Target, a ricin B lectin domain-containing protein from Burkholderiaceae (possibly a single domain of it): MATPNELAATVTFKIVSYVDPEFVLYVKRGDPGQLVSVTSQPIPKSSLSTWIYDGSNSKLFLKYDFDATNEDGSYKVVGNSSDAAARIKVTVPDTDDCRTWTMTKFNGNLYRFDSVEKPGLSLGLPAGVGDDFGVKFVPTDVTWQTPGQIWQCTVSA

Starting design, a 92-residue minibinder: SLLSKNALMPLDIKGNKVTVSLFYPNGETKVLGTAEVPKEVVEKEKKELRKEKRKLKKEAKTKEDKNKLLDKLTKARNEYLKKILKIVKANQ

Folding the sequences together gives this model.
């Protein structure tokens, strides 16, 4: 039902793992070069866990919560490394390192994030998953039988 | 589309009402069961799953063990879902 364009710009959402919904996709500090990781611990105010997807350019953004520290109104852009073995990192907007994703719907609120630049790779949990472990590129499973690359996306406001 | 092979099994709990379904990639769903289940029964199974997850994480000491943890957590979730489905069917 919801398409990437219907989730763009005005819709914010939380992303948790289908394997273990206690694992929330987040960035501990919203600085360029920080890992995009998962945590099951309470998320402090200084961390970013709210996402926006813009289907017109296939970019996944971190949203700053409203507060005095977001004085210029800018969003951090979720980028990825060009190295397939590297963990996924936050980058600045519109750099060559900013990679794009197709937000591919399975059913309901279940999605896979497919790399546009690296066909056949998707956003997934590492095999040794744990708190603050970086998410990574994993081989896309078009049969949806690899749950570590399946994410629950819940609209938040 | 490969309906039987590509299904996922989300769990829907609203109060005491537990619904177990198969979700297919074409947007179709098939309800496997729905029943009123006492909260303490569902909470017991949730606690058992949480205990198993903690055990698996604690037992994963070597790098090789940790590399298998995602698969083990996936299997634990699947066993939990099978138990919930049995409980739902027994309460229909």
């Amino acid at each position: 039902m919801a398409t990437p364009n219907e989730l763009a710009a005005t819709v914010t959402f939380k992303i948790v793992s289908y394997v273990d919904p206690e694992f929330v996709l987040y960035v501990k500090r919203g600085d360029p070069g920080q890992l995009v990781s998962v945590t099951s611990q309470p998320i402090p105010k200084s961390s970013l866990s709210t996402w926006i997807y813009d289907g017109s350019n296939s970019k996944l953004f971190l949203k700053y919560d409203f507060d005095a520290t977001n004085e210029d109104g800018s969003y951090k852009v979720v980028g990825n490394s060009s190295d397939a073995a590297a963990r996924i990192k936050v980058t600045v907007p519109d750099t060559d390192d900013c990679r794009t994703w197709t937000m591919t719907k399975f059913n309901g609120n279940l999605y896979r994030f497919d790399s546009v630049e690296k066909p056949g790779l998707s956003l997934g949990l590492p095999a040794g998953v744990g708190d603050d472990f970086g998410v990574k590129f994993v081989p896309t499973d078009v049969t949806w039988q690899t749950p570590g690359q399946i994410w629950q996306c819940t609209v938040s406001a | 589309s490969l309906l039987s092979k590509n299904a996922l099994m989300p769990l829907d709990i609203k109060g005491n009402k537990v619904t177990v379904s198969l979700f297919y990639p074409n947007g179709e769903t098939k309800v496997l069961g729905t029943a009123e289940v006492p909260k303490e029964v569902v909470e017991k199974e949730k606690k058992e799953l949480r205990k198993e997850k903690r055990k698996l994480k604690k037992e994963a000491k070597t790098k090789e063990d940790k590399n298998k943890l995602l698969d083990k957590l996936t299997k634990a979730r699947n066993e939990y879902l099978k138990k919930i489905l049995k409980i739902v069917k027994a309460n229909q």

The site on the target consists mostly of loops. It includes Tyr18 and Val19, the acidic Asp20 and Glu22, and a largely nonpolar stretch from Leu125 to Val129, with Phe106, Asn107 and Leu110 contributed by strands. The binder meets it with an N-terminal loop, a pair of strands and two helices. All structures here are computed models, and all binding outcomes are predictions drawn from them rather than measurements.

Each round is compared with the baseline, the best design up to that point. Substitutions always refer to the binder.

Round 1 introduces Asn6Asp + Lys66Arg, and the design is predicted to bind more tightly. Loop residue 6 still grazes target Phe106 and Gln145 but leaves Thr143, while residue 66 in helix 2 stays at the fringe of target Ala127 and Gly128. Binder Arg50 gains close contact with target Glu22. These small differences do not clearly explain the gain. Both substitutions enter the baseline.

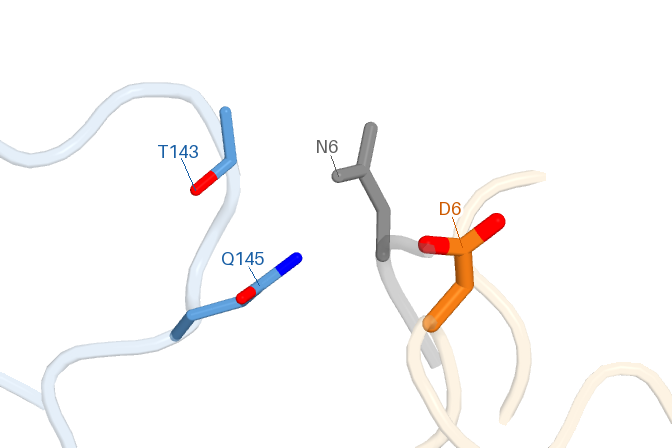
Asn6Asp near target Thr143 and Gln145, with the old side chain in gray, the new one in orange and target residues in blue. These views use one predicted model apiece and draw its polar contacts as dashes; the description keeps to bonds found in a majority of the models.

In round 2, Phe23Tyr + Leu49Lys gives a better predicted binder. Leu49 in helix 1 has no lasting contact with the target, whereas lysine forms a salt bridge with target Asp20. In strand 2, tyrosine keeps the contacts with target Asn107 and Gly108 but gives up Phe106 and Leu110, and binder Pro10 settles against target Tyr18. The new charge pair is a plausible source of the gain, though it is not tested alone. Both substitutions are carried forward.

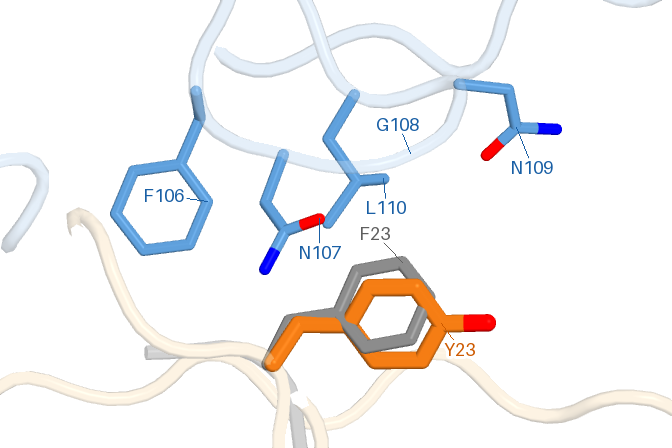
Phe23Tyr beside target Phe106, Asn107, Gly108 and Leu110.

Lys53Arg + Asn67Arg, in round 3, leaves predicted binding about the same. Arginine at 53 in helix 1 preserves the salt bridges to target Asp20 and Glu22 and also leans on target Phe23. Residue 67 in helix 2 only brushes target Ala127 in either form. Either basic side chain seems to serve at 53, and the baseline stands.

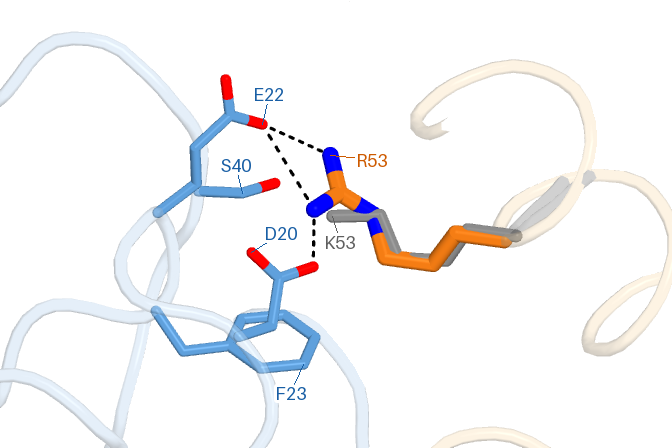
Lys53Arg with target Asp20, Glu22, Phe23 and Ser40.

With Leu8Ile + Arg50Leu in round 4, the design is predicted to bind much more weakly. Leu8 in the N-terminal loop nestles among target Tyr18, Phe106, Leu110 and Ile150, but isoleucine, branched closer to the backbone, reaches only the aromatic residues. Leucine at 50 cannot maintain the salt bridge to target Glu22, and the bridge from binder Lys49 to target Asp20 also disappears. A new bridge between binder Lys57 and target Asp131 evidently does not compensate.

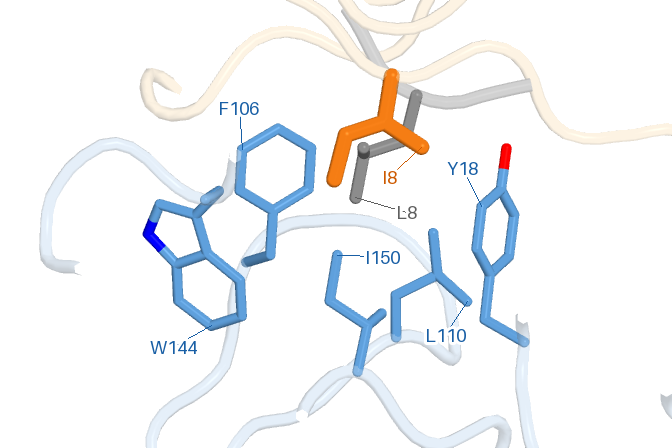
Leu8Ile among target Tyr18, Phe106, Leu110 and Ile150.

Round 5 tests Lys53Asn + Leu73Ser, and the predicted effect is strongly negative. Short, neutral asparagine loses the salt bridges to target Asp20 and Glu22. Leu73 in helix 2 lightly touches target Val19, Phe23 and Val129, while serine retains only a trace of contact with Val19. The binder repositions, possibly because it loses charge pairing and nonpolar bulk together.

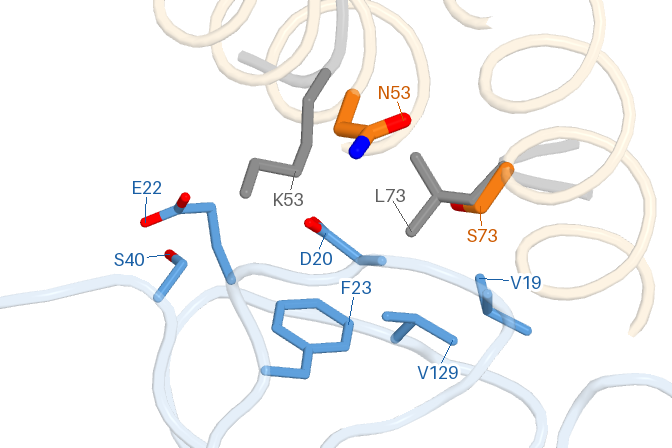
Lys53Asn and Leu73Ser near target Val19, Asp20, Glu22, Phe23 and Val129.

In round 6, Arg50Lys + Lys57Leu makes little predicted difference. Lysine at 50 reproduces both the close contact and the salt bridge with target Glu22, suggesting that charge matters more here than arginine's particular shape. Residue 57 remains peripheral, trading a glancing contact with target Asp131 for similar ones with Val129 and Gly130. The baseline is retained.

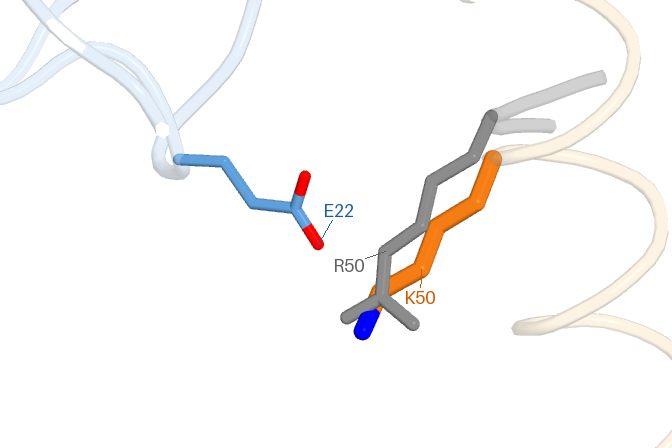
Arg50Lys next to target Glu22.

Round 7 combines Pro10Lys + Lys49Leu and is predicted to bind worse. Proline in the N-terminal loop rests against target Tyr18 and Leu110, whereas lysine contacts only Leu110. Restoring leucine at 49 removes the salt bridge to target Asp20. This fits a useful role for Lys49, although the lost proline could also account for the decline.

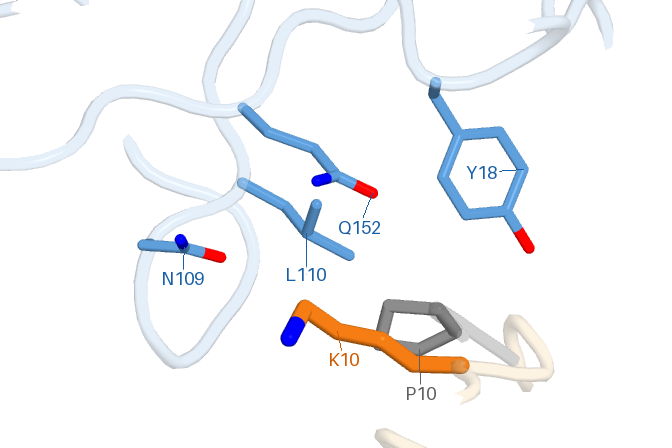
Pro10Lys with target Tyr18, Asn109, Leu110 and Gln152.

Tyr24Asp + Arg77Leu yields a far poorer predicted binder in round 8. Aspartate in strand 2 loses the backbone hydrogen bond that Tyr24 makes to target Asn107. Arg77 in helix 2 lies along target Tyr18 and Val19 and hydrogen-bonds to the Tyr18 backbone, but leucine offers only nonpolar contact with Tyr18. The binder sits differently, and its Met9 also loses a backbone hydrogen bond to target Tyr18.

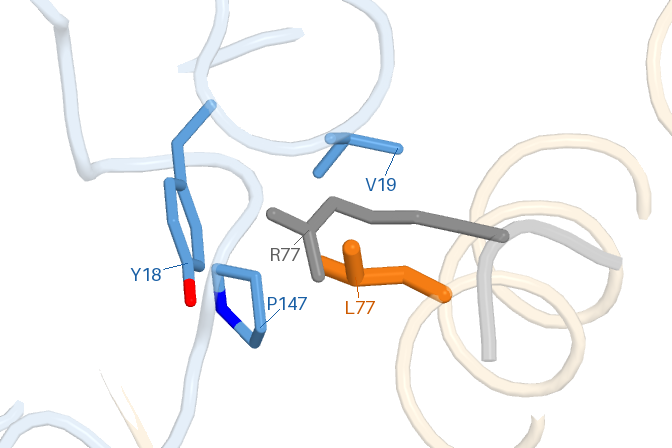
Arg77Leu near target Tyr18, Val19 and Pro147.

For Pro10Asp + Tyr23Ile, in round 9, the predicted effect is negative. Aspartate makes no persistent contact where proline meets target Tyr18 and Leu110, and its charge probably suits that hydrophobic surface poorly. Isoleucine at 23 picks up target Phe106 and Leu110 but leaves Gly108. Meanwhile, binder Leu8 loses target Leu110, and binder Arg77 no longer lies against target Tyr18.

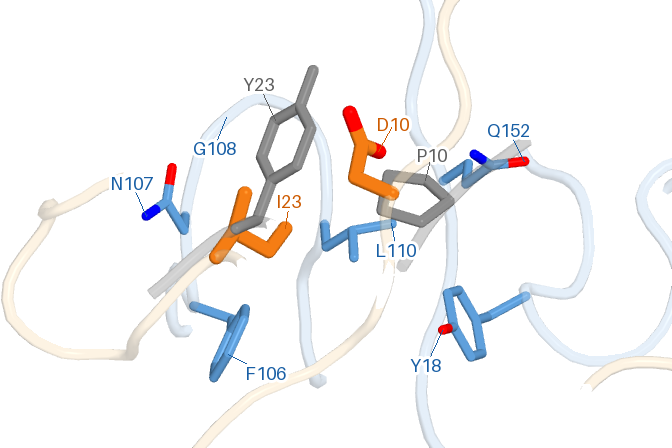
Tyr23Ile and Pro10Asp with target Tyr18, Phe106, Asn107, Gly108 and Leu110.

Round 10 brings Leu8Thr + Leu70Val, which is predicted to bind far worse. No reliable binding arrangement emerges, so the new contacts cannot be described. In the baseline, Leu70 in helix 2 fits against target Val19, Leu125, Ala127 and Val129, with a hydrogen bond between its backbone and that of Ala127. Shortening both this leucine and Leu8 may leave their hydrophobic patches underfilled.

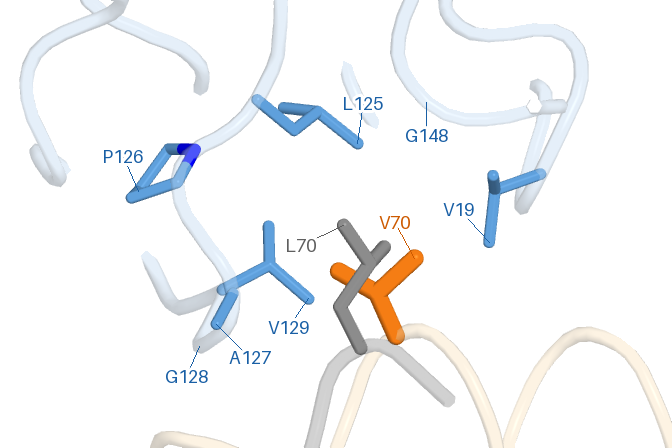
Leu70Val with target Val19, Leu125, Ala127 and Val129.

Pro25Glu + Leu70Glu, in round 11, has a large negative predicted effect. The model again cannot place the binder with confidence. Loop residue Pro25 normally lies against target Phe106, so both substitutions put a carboxylate where a nonpolar side chain meets a nonpolar surface. The cost of shielding those charges from water is a likely reason.

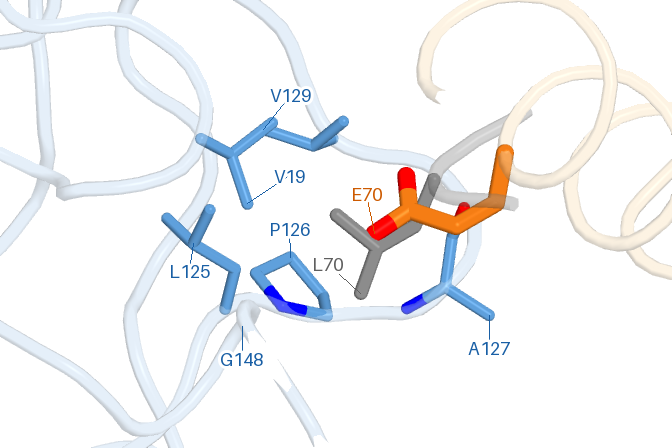
Leu70Glu near target Val19, Leu125, Ala127 and Val129, with the variant laid onto the earlier design's pose.

In round 12, Leu70Arg + Leu73Ala is predicted to bind much more weakly. Neither new side chain keeps a stable hold on the target, and the binder moves. Binder Thr74 parts from target Pro147, and binder Lys53 loses its bridge to target Glu22. Removing both leucines appears to release helix 2 from the surface around target Val19 and Val129.

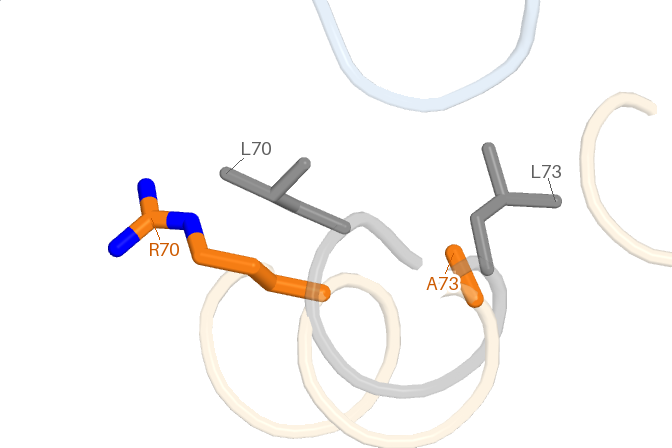
Leu70Arg and Leu73Ala, with the old binder laid onto the new pose and no target residue close enough to be drawn.

Round 13, Tyr24Met + Arg77Val, produces a poorer predicted binder. Methionine keeps the backbone hydrogen bond to target Asn107. Valine contacts target Asp20 instead of Tyr18 and Val19, and its side chain cannot donate a hydrogen bond to the Tyr18 backbone. That is the most visible loss, and it accompanies new contacts from binder Ser1 and Leu3 to target Tyr18.

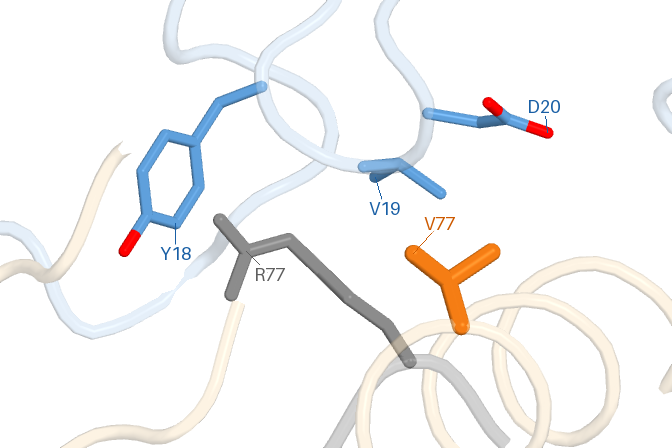
Arg77Val beside target Tyr18, Val19 and Asp20.

With Asn67Met + Leu73Phe in round 14, predicted binding is essentially unchanged. Methionine only skims target Ala127 and Gly128. Phenylalanine makes firmer contact than leucine with target Phe23 and Val129, so a larger hydrophobic residue seems to fit at 73. The pair brings no clear net benefit and is not adopted.

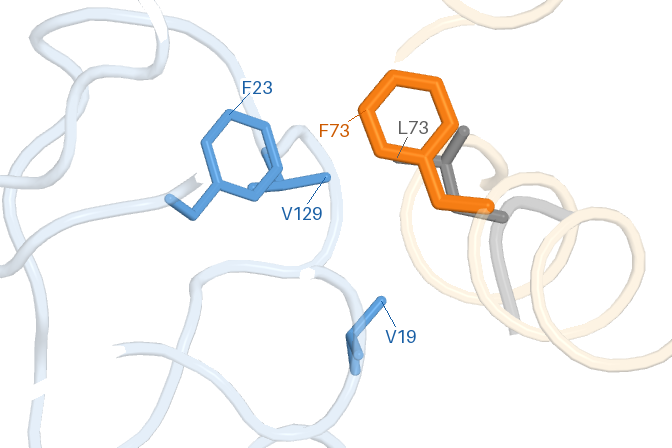
Leu73Phe with target Val19, Phe23 and Val129.

Round 15 pairs Lys49Tyr + Leu70Phe, and the design is predicted to bind far worse. Tyrosine exchanges the salt bridge to target Asp20 for slight contact with Val19 and Pro21. Phenylalanine meets target Leu125 and Pro126 but loses Val19, Val129 and Ala127, including the backbone hydrogen bond. Binder Thr74 also leaves target Pro147. The ring may be too bulky to sit as leucine does, implying that hydrophobicity alone is insufficient at 70.

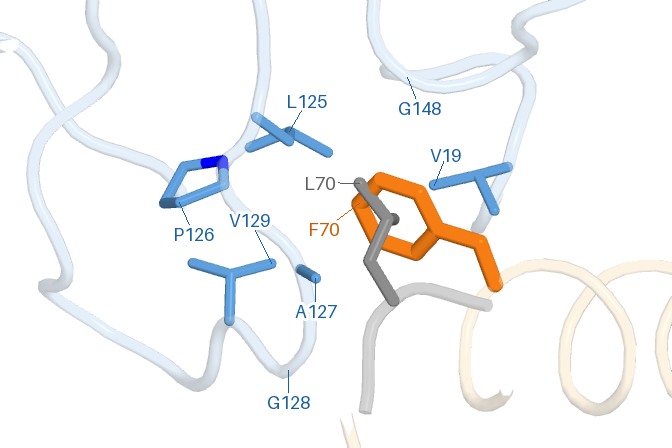
Leu70Phe with target Val19, Leu125, Pro126, Ala127 and Val129.

For Lys49Asn + Leu70Arg, in round 16, the predicted effect is sharply negative. Asparagine loses the bridge to target Asp20. This time arginine stays at the interface, preserving the backbone hydrogen bond to target Ala127, adding a bond to the Leu125 backbone and lying along Leu125 to Ala127. It misses target Val19 and Val129, however, and the added polar contact apparently cannot offset the combined losses.

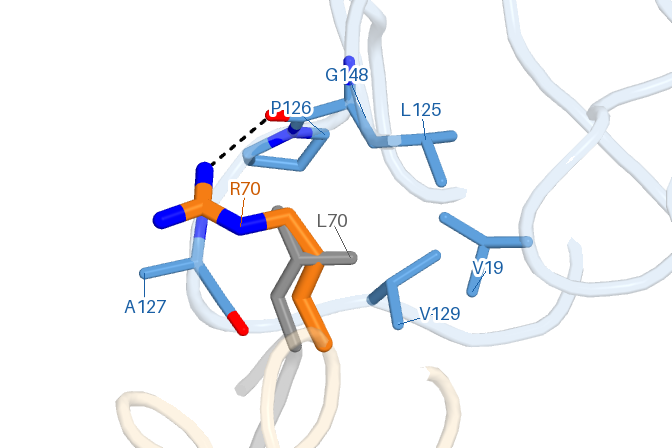
Leu70Arg alongside target Val19, Leu125, Pro126, Ala127 and Val129.

Tyr24Leu + Asn67Ile, in round 17, gives a much poorer predicted binder. Leucine retains the backbone hydrogen bond to target Asn107, and isoleucine remains at the edge of target Ala127 and Gly128. Binder Pro10 loses target Tyr18, while binder Tyr23 and Leu69 gain target Leu110 and Val129, respectively. The contacts do not explain so large a decline.

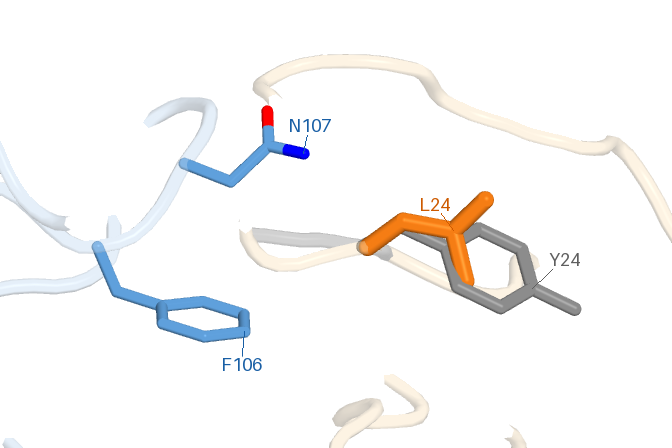
Leu24 replacing tyrosine (Tyr24Leu) near target Phe106 and Asn107.

In round 18, Leu73His + Arg77Tyr is predicted to bind more weakly. Histidine rests against target Val129. Tyrosine spreads over target Val19, Asp20 and Pro21 but abandons Tyr18 and the hydrogen bond to its backbone, and binder Pro10 loses target Tyr18 as well. As with leucine and valine at 77, the missing bond may contribute.

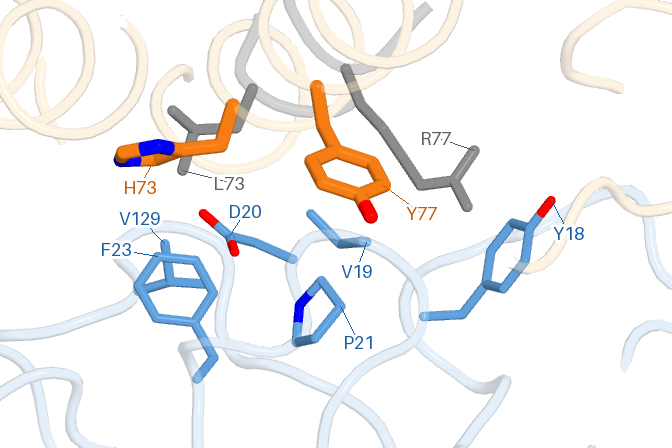
Arg77Tyr and Leu73His with target Tyr18, Val19, Asp20, Pro21, Phe23 and Val129.

The best design overall is the baseline set in round 2, carrying Asn6Asp + Phe23Tyr + Leu49Lys + Lys66Arg. It is predicted to bind much more tightly than the starting design, and its interface is modeled with confidence.

Final design: SLLSKDALMPLDIKGNKVTVSLYYPNGETKVLGTAEVPKEVVEKEKKEKRKEKRKLKKEAKTKEDRNKLLDKLTKARNEYLKKILKIVKANQ

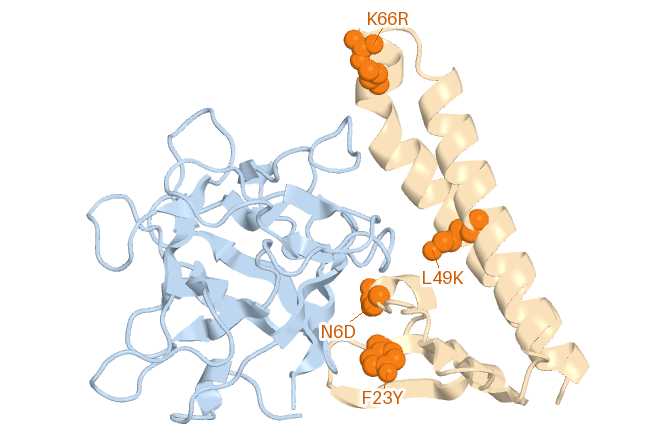
The final complex, with the target in pale blue, the binder in pale orange and side chains that differ from the start as orange spheres.

Because the substitutions come in pairs, the preferences of individual positions are inferences. The predictions favor leucine at binder position 8, against target Tyr18, Phe106, Leu110 and Ile150, and at 70, against target Val19, Leu125, Ala127 and Val129. Prolines at 10 and 25 cover neighboring nonpolar surface. Helix 1 does best with basic residues at 49, 50 and 53 facing target Asp20 and Glu22, and either lysine or arginine serves at 50 and 53.

The predictions also favor Arg77, which reaches the backbone of target Tyr18, and tyrosines at 23 and 24 beside target Asn107. Position 73 accepts leucine or phenylalanine, while the peripheral positions 57 and 67 tolerate some variation, with doubt over isoleucine at 67. The changes to avoid are neutralizing the basic residues at 49, 50, 53 or 77, placing charges on the hydrophobic patches, shrinking residue 73, and replacing Leu8 or Leu70, even with other hydrophobic side chains.